# Swaps in a minibinder against a NETI motif-containing protein

The target was a NETI motif-containing protein from Bacillaceae.

Target sequence, possibly a single domain: MGKKKKRFTVEEGQSIDEVLAQMKEEGYQPVRRVEEPIFQERMEGGEKKVDPVGRQIIFDAVKTE

Starting binder sequence: NDDEVASAAERAIVRYTLEVLAEPDPEVHERVRGRRTVRALMRALGRAYGDRARSARSARRLRAMAASPRNSRVKVEIPSFTITFTLLRPQ

Here is the predicted structure of the unmutated complex.
């Protein structure tokens, strides 16, 4: 088996630091950060707006050896 | 109209990226790659959405996104940091 990789997602209610600490406890080191913001189109006063409505943060990590 | 949606999406993307990179968690960004990664991502965003020539290219991409009836994604990427923007269309 090659070097293990794992994706860690920052869940609602978690801080980034909590997920990084969990990663370290499991023996993983982050090598890439992915931000996935979600925006939604809405109408306000006859004008179209685009607002943030969600955010997902994901770390690609590799097992330290 | 599509131009209005595209313009609003551009502003939201730029604002989001700047807020993430410039403010509350610079230490977190530096943990992954460091200050060079943050600066590189801001530079790539500037090329995609801030330069006049690149603004025209970005406007075509955003216009295509705004014309789609489906949810759309736009990616800003460097080796160690990716931001993928998803736009949810009205039902």
């Amino acid at each position: 088996m090659g070097k293990k990789k794992k994706r860690f997602t920052v869940e609602e209610g978690q801080s980034i630091d909590e997920v990084l600490a969990q990663m370290k406890e499991e023996g993983y080191q982050p090598v890439r950060r992915v931000e996935e913001p979600i925006f939604q189109e809405r109408m306000e006063g006859g004008e179209k707006k685009v607002d943030p409505v969600g955010r997902q943060i994901i770390f690609d990590a590799v097992k330290t050896e | 109209n599509d131009d209005e949606v595209a313009s609003a999406a551009e502003r939201a993307i730029v604002r989001y990226t700047l807020e993430v990179l410039a403010e509350p968690d610079p230490e977190v960004h530096e943990r992954v790659r460091g200050r060079r990664t943050v600066r590189a991502l801001m530079r790539a965003l500037g090329r995609a959405y801030g330069d006049r020539a690149r603004s025209a290219r970005s406007a075509r991409r955003l216009r295509a996104m705004a014309a789609s009836p489906r949810n759309s994604r736009v990616k800003v990427e460097i080796p160690s940091f990716t931001i993928t923007f998803t736009l949810l269309r009205p039902q």

All structures and binding outcomes here were computed predictions, not measurements.

## A to V at position 8, E to Y at 77, T to I at 82

Under these three swaps, predicted binding to the target was worse, and the starting design remained the incumbent. Binder A8, in the first helix, had rested against target V50, while E77, in the first strand, had formed a salt bridge with target R32. In the binder's second strand, T82 had hydrogen-bonded to target R32, touched V34 and paired its backbone with R33 and E35.

The variant could not be placed reliably on the target. Taking two polar partners away from target R32 was a plausible cause, but the swaps were not separated.

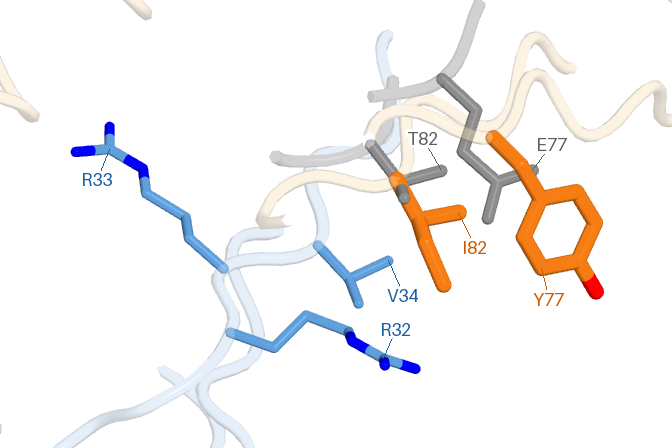
T to I at position 82 and E to Y at 77 beside target R32, R33 and V34, with old side chains in gray, new ones in orange and target residues in blue. These views use one predicted model apiece and draw its polar contacts as dashes; the text follows the consensus of the predictions, so the two can differ.

## E to D at position 4, L to Y at 87, L to M at 88

The binder with these swaps was predicted to underperform the incumbent and was dropped. Binder loop residue E4 had lain against target K48 and hydrogen-bonded to its backbone, close to the like-charged target E47. In the second strand, binder L87 had contacted target F39, Q40 and V50. Binder L88 had leaned on target I38 and Q40 while pairing its backbone with F39 and E41.

No dependable complex emerged. A bulkier tyrosine or a more flexible methionine may have fitted less well than leucine, though no single swap could be blamed.

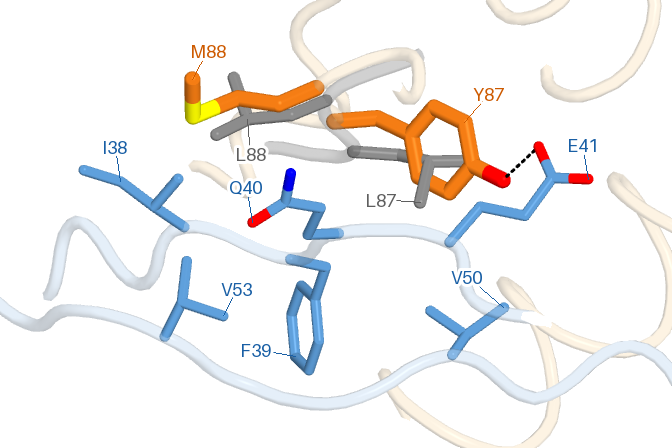
L to M at position 88 and L to Y at 87, with target I38, F39, Q40, E41, V50 and V53.

## P to R at position 90

For predicted binding to the target, this swap was about neutral, and it was not kept. Binder P90, in the C-terminal loop, had sat against target E41, whereas arginine only grazed target Q40. Binder V5 also lost contact with target E41. The added positive charge found no salt bridge, and the lost contacts appeared to matter little.

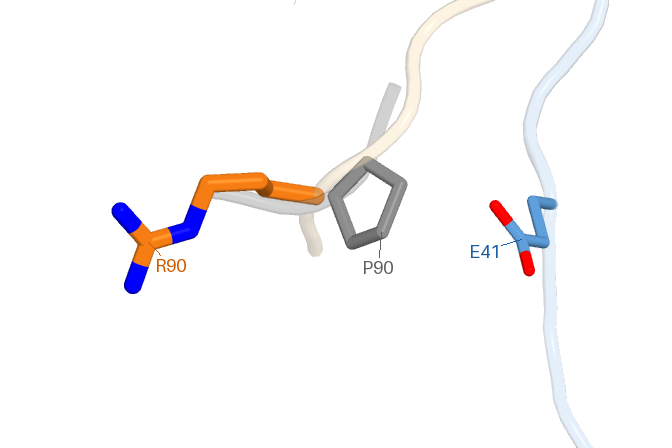
P to R at position 90, with target E41.

## E to A at position 4, H to G at 29, S to N at 80

Computed binding strength for this variant seemed level with the incumbent's, so none of its swaps was carried forward. Alanine at binder position 4 gave up the contacts with target K48 but also removed a negative charge near target E47. Binder H29, in the second helix, had only brushed target R33, and glycine made no lasting contact.

Binder loop residue N80 kept serine's backbone pairing with target R33 and added a hydrogen bond to the backbone of target V31. These changes may have been small individually, or may have cancelled out.

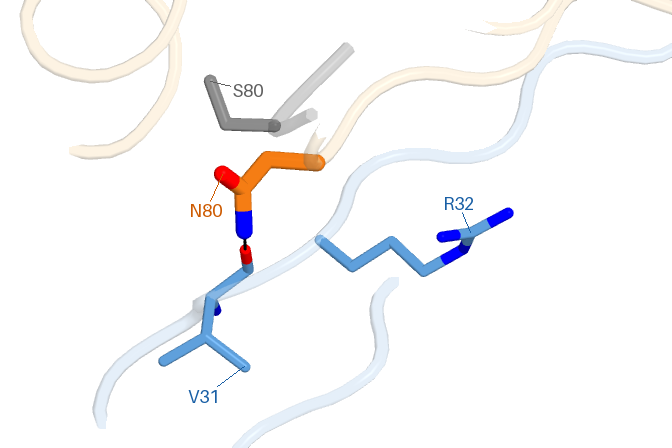
S to N at position 80, with target V31 and R32.

## I to L at position 13, V to M at 20, R to M at 89

With these swaps, the binder was expected to bind less tightly, and the incumbent stayed. In the binder's first helix, I13 had made no consistent target contact, while V20 had touched target E35. Binder loop residue R89 had formed a salt bridge with target E41.

The variant's position on the target was uncertain. Uncharged methionine could not have preserved that salt bridge, which offered one explanation, but either helix swap could also have contributed.

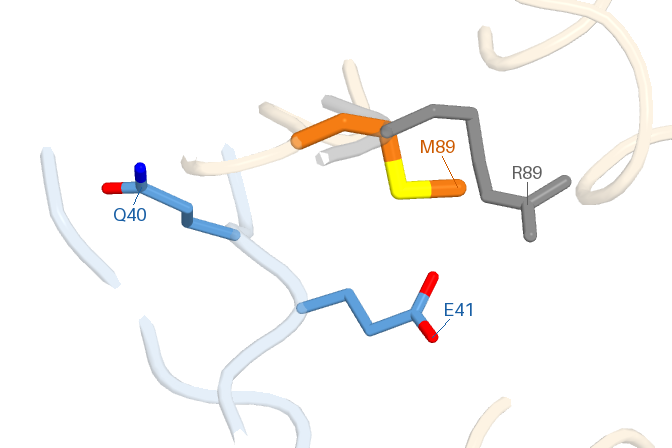
R to M at position 89, with the variant superimposed on the earlier design's pose beside target Q40 and E41.

## P to A at position 24

Under this swap, predicted binding to the target was far better, and the variant became the incumbent. Neither proline nor alanine at this site in the binder's first helix held a steady contact with the target. Elsewhere, the backbones of binder I78 and F81 gained hydrogen bonds to target R32. Binder E4 lost both its proximity to target E47 and its hydrogen bond to target K48, and binder V5 parted from target E41.

The benefit was probably indirect. Proline lacks the backbone NH used in helical hydrogen bonding, whereas alanine favors helices, so the swap may have let the binder settle better against the target.

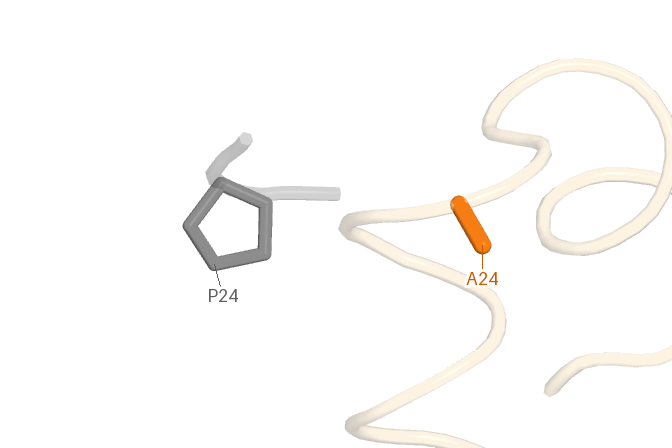
P to A at position 24, with the old binder superimposed on the new pose and no target residue near enough to draw.

## I to E at position 78

The binder with this swap roughly matched the incumbent in predicted binding and was not retained. Position 78, in the first strand, hydrogen-bonded to target R32 through its backbone, which glutamate did as well. The new negative charge formed no salt bridge with that arginine.

Elsewhere, binder E23 traded its salt bridge with target R33 for a packing contact, while binder F81 and I83 lost their packing against target R33 and E35, respectively. These shifts had little apparent net effect.

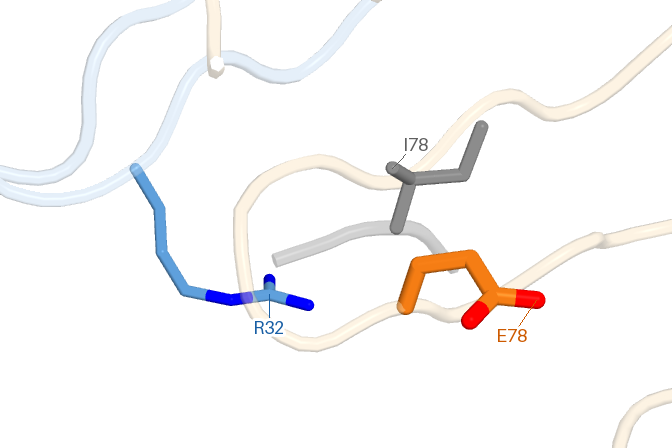
I to E at position 78, with target R32.

## R to K at position 89

For predicted binding to the target, this swap was beneficial, and K89 joined A24 in the incumbent. In the binder's C-terminal loop, arginine and lysine both lay against target E41 and formed a salt bridge with it, so the contacts did not explain the gain. Lysine's smaller charged group may have suited the site better.

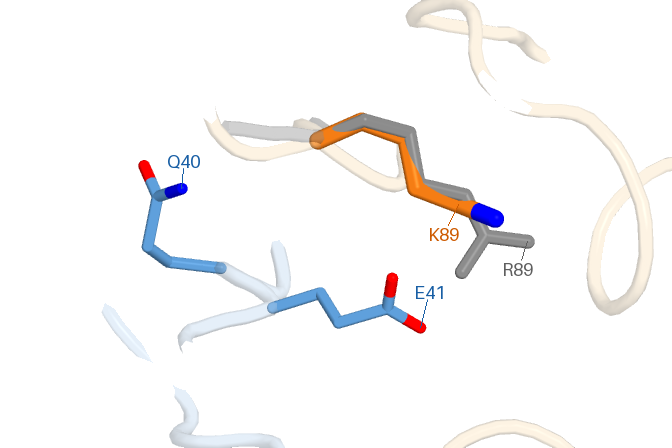
R to K at position 89, with target Q40 and E41.

## E to D at position 23

Modelled binding strength for this variant seemed level with the incumbent's, and E23 stayed. From the binder's first helix, both acidic side chains formed a salt bridge with target R33. Aspartate is one methylene shorter, and the long, flexible arginine could presumably accommodate either reach.

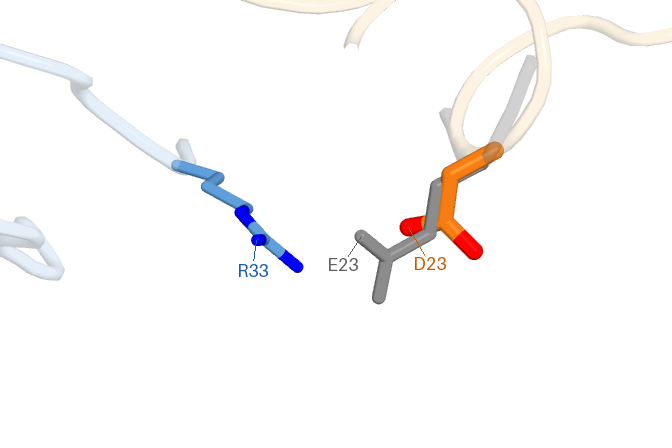
E to D at position 23, with target R33.

## G to R at position 34

With this swap, the binder was expected to bind about as tightly, leaving the incumbent unchanged. Neither glycine nor arginine at this binder loop site engaged the target consistently, so the added charge had no steady partner there. Binder S80 gained a backbone hydrogen bond with target R33, without a clear benefit.

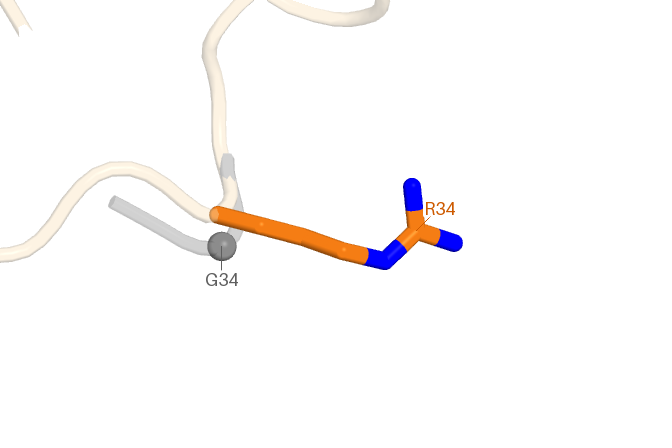
G to R at position 34, with no target residue close enough to be shown.

## S to N at position 80, F to I at 81, P to A at 90

Under these swaps, computed binding to the target was far better, and all three entered the incumbent. Binder S80 had only skimmed target R33 in the previous incumbent, whereas N80 paired with it backbone to backbone. In the second strand, binder I81 kept the backbone hydrogen bond to target R32 but gave up phenylalanine's packing against target R33, which binder E23 now leaned on. Binder A90 replaced proline's contact with target E41 by glancing contacts with target Q40, E41 and R42.

Removing the aromatic ring may have allowed a better arrangement around target R33, but this variant alone could not assign the credit.

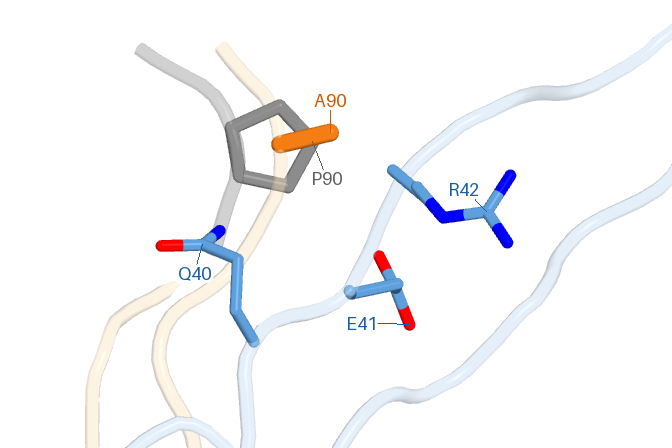
P to A at position 90, with target Q40, E41 and R42.

## Y to E at position 16, A to L at 24, I to V at 83

The binder with these swaps was predicted to fall far short of the incumbent and was discarded. From the first helix, binder Y16 had hydrogen-bonded to target E35 and R55 and nestled against both, as well as target P37 and F39. Binder A24 had made only faint contact with target R33, and binder I83, in the second strand, had rested on target E35 and P37.

No reliable bound arrangement was found. Glutamate removed the aromatic ring and would have put a negative charge near target E35, making it a likely contributor. Extra bulk at position 24 or reduced packing at 83 could also have mattered.

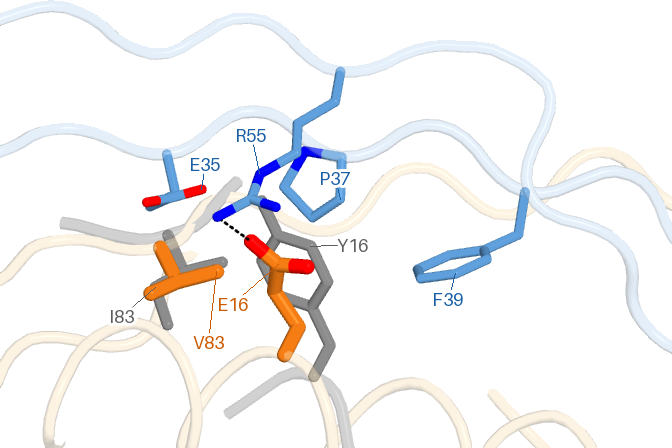
Y to E at position 16 and I to V at 83, with target E35, P37, F39 and R55.

## A to P at position 90

For modelled binding to the target, this reversal was about neutral, and A90 remained. Proline restored the binder loop's packing against target E41 in place of alanine's light contacts. Along with the earlier arginine variant, this suggested that position 90 was tolerant, and that the large gain accompanying A90 had come mainly from N80, I81 or the pair.

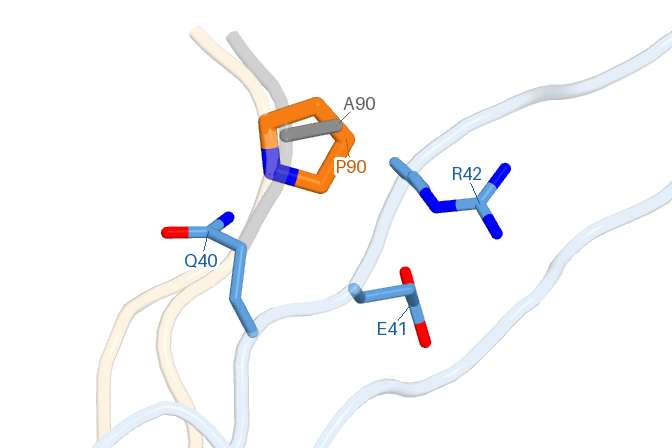
A to P at position 90, with target Q40, E41 and R42.

## A to V at position 8

Predicted binding strength for this variant seemed level with the incumbent's, so A8 was retained. Both side chains reached from the binder's first helix to target K49 and V50, and valine's extra bulk found no new partner. This tolerance pointed toward positions 77 and 82 as the source of the first variant's loss, although the surrounding binder had changed since then.

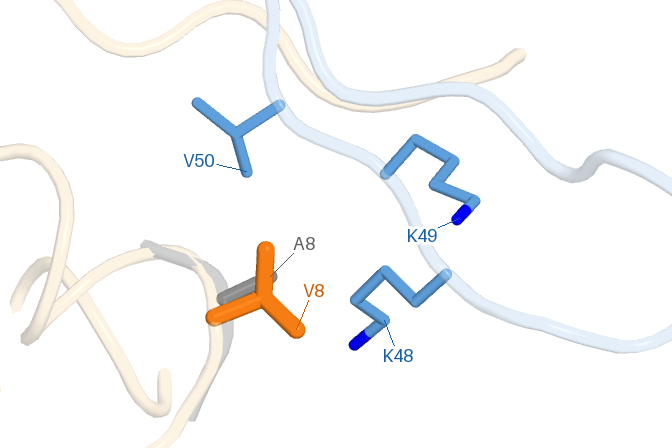
A to V at position 8, with target K48, K49 and V50.

## F to N at position 85

With this swap, the binder was expected to bind far less tightly, and the incumbent stood. Binder F85, in the second strand, had covered target P37 and F39, and the asparagine variant could not be positioned with confidence. As a lone swap, it tied the loss to this position. A small polar amide probably could not replace a broad aromatic face against those two nonpolar rings.

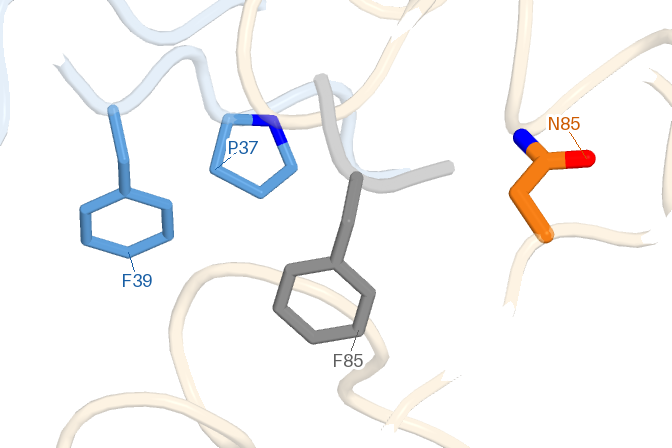
F to N at position 85, with the variant overlaid on the earlier design's pose beside target P37 and F39.

## Y to M at position 16, T to Q at 82, K to N at 89

Under these swaps, predicted binding to the target was far worse, and none was kept. The modelled complex was too uncertain to reveal new contacts.

Methionine at binder position 16 lacked both the ring that had met target P37 and F39 and a hydroxyl for bonding to target E35 and R55. Glutamine at binder position 82 replaced a strand-favoring threonine that had hydrogen-bonded to target R32 and touched V34. Asparagine at binder position 89 removed the charge paired with target E41. Any of these losses could have contributed.

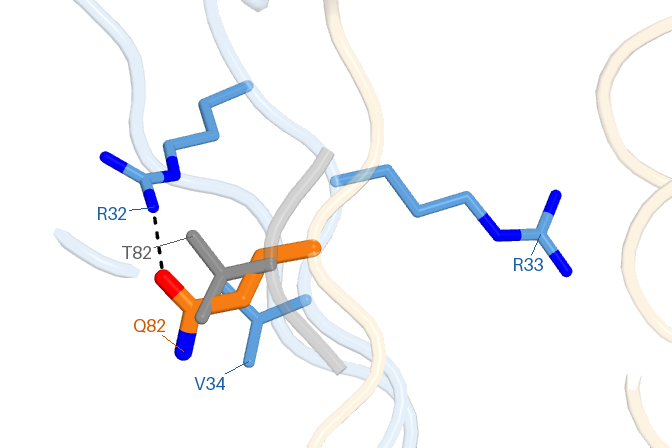
T to Q at position 82, with target R32, R33 and V34.

## F to Y at position 85

The binder with this swap approximately matched the incumbent in computed binding, and F85 stayed. Tyrosine in the binder's second strand still lay against target P37 but lost phenylalanine's contact with target F39. Set beside the asparagine result, this suggested that a large aromatic side chain suited the site and that an added hydroxyl was tolerable.

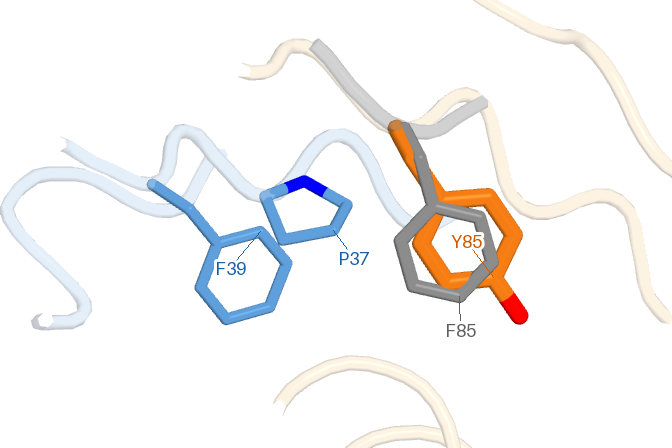
F to Y at position 85, with target P37 and F39.

## The resulting design

The best design carried P to A at position 24, S to N at 80, F to I at 81, R to K at 89 and P to A at 90. It was predicted to bind far better than the starting design, with a confidently modelled interface.

Final binder sequence: NDDEVASAAERAIVRYTLEVLAEADPEVHERVRGRRTVRALMRALGRAYGDRARSARSARRLRAMAASPRNSRVKVEIPNITITFTLLKAQ

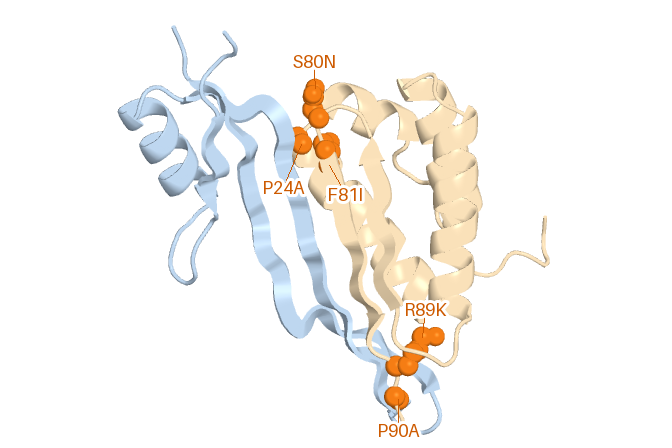
The whole final complex, with the target in pale blue, the binder in pale orange and side chains that differ from the start as orange spheres.

## What the target wanted from a binder

The predictions favored a binder strand paired along the target's strand from R33 to E41, through the backbones of binder N80, T82, T84, T86 and L88. Binder I83, F85, L87 and L88 supplied nonpolar cover for target P37, I38 and F39, with the clearest evidence for an aromatic ring at position 85. From the first helix, binder Y16 joined that patch and hydrogen-bonded to target E35 and R55, although it was only ever replaced alongside other residues.

Around this core, the predictions favored lysine over arginine at binder position 89, opposite target E41, along with alanine over proline at 24 and the combination of N80 and I81. Either acidic residue at binder position 23 served target R33. Binder positions 8, 34, 78 and 90 tolerated the single swaps tried.

The predictions argued most directly against a small polar residue at binder position 85 and a helix proline at 24. On the weaker evidence of combined swaps, they also discouraged replacing binder Y16, T82 or the leucines at 87 and 88, or removing the charges at 77 and 89.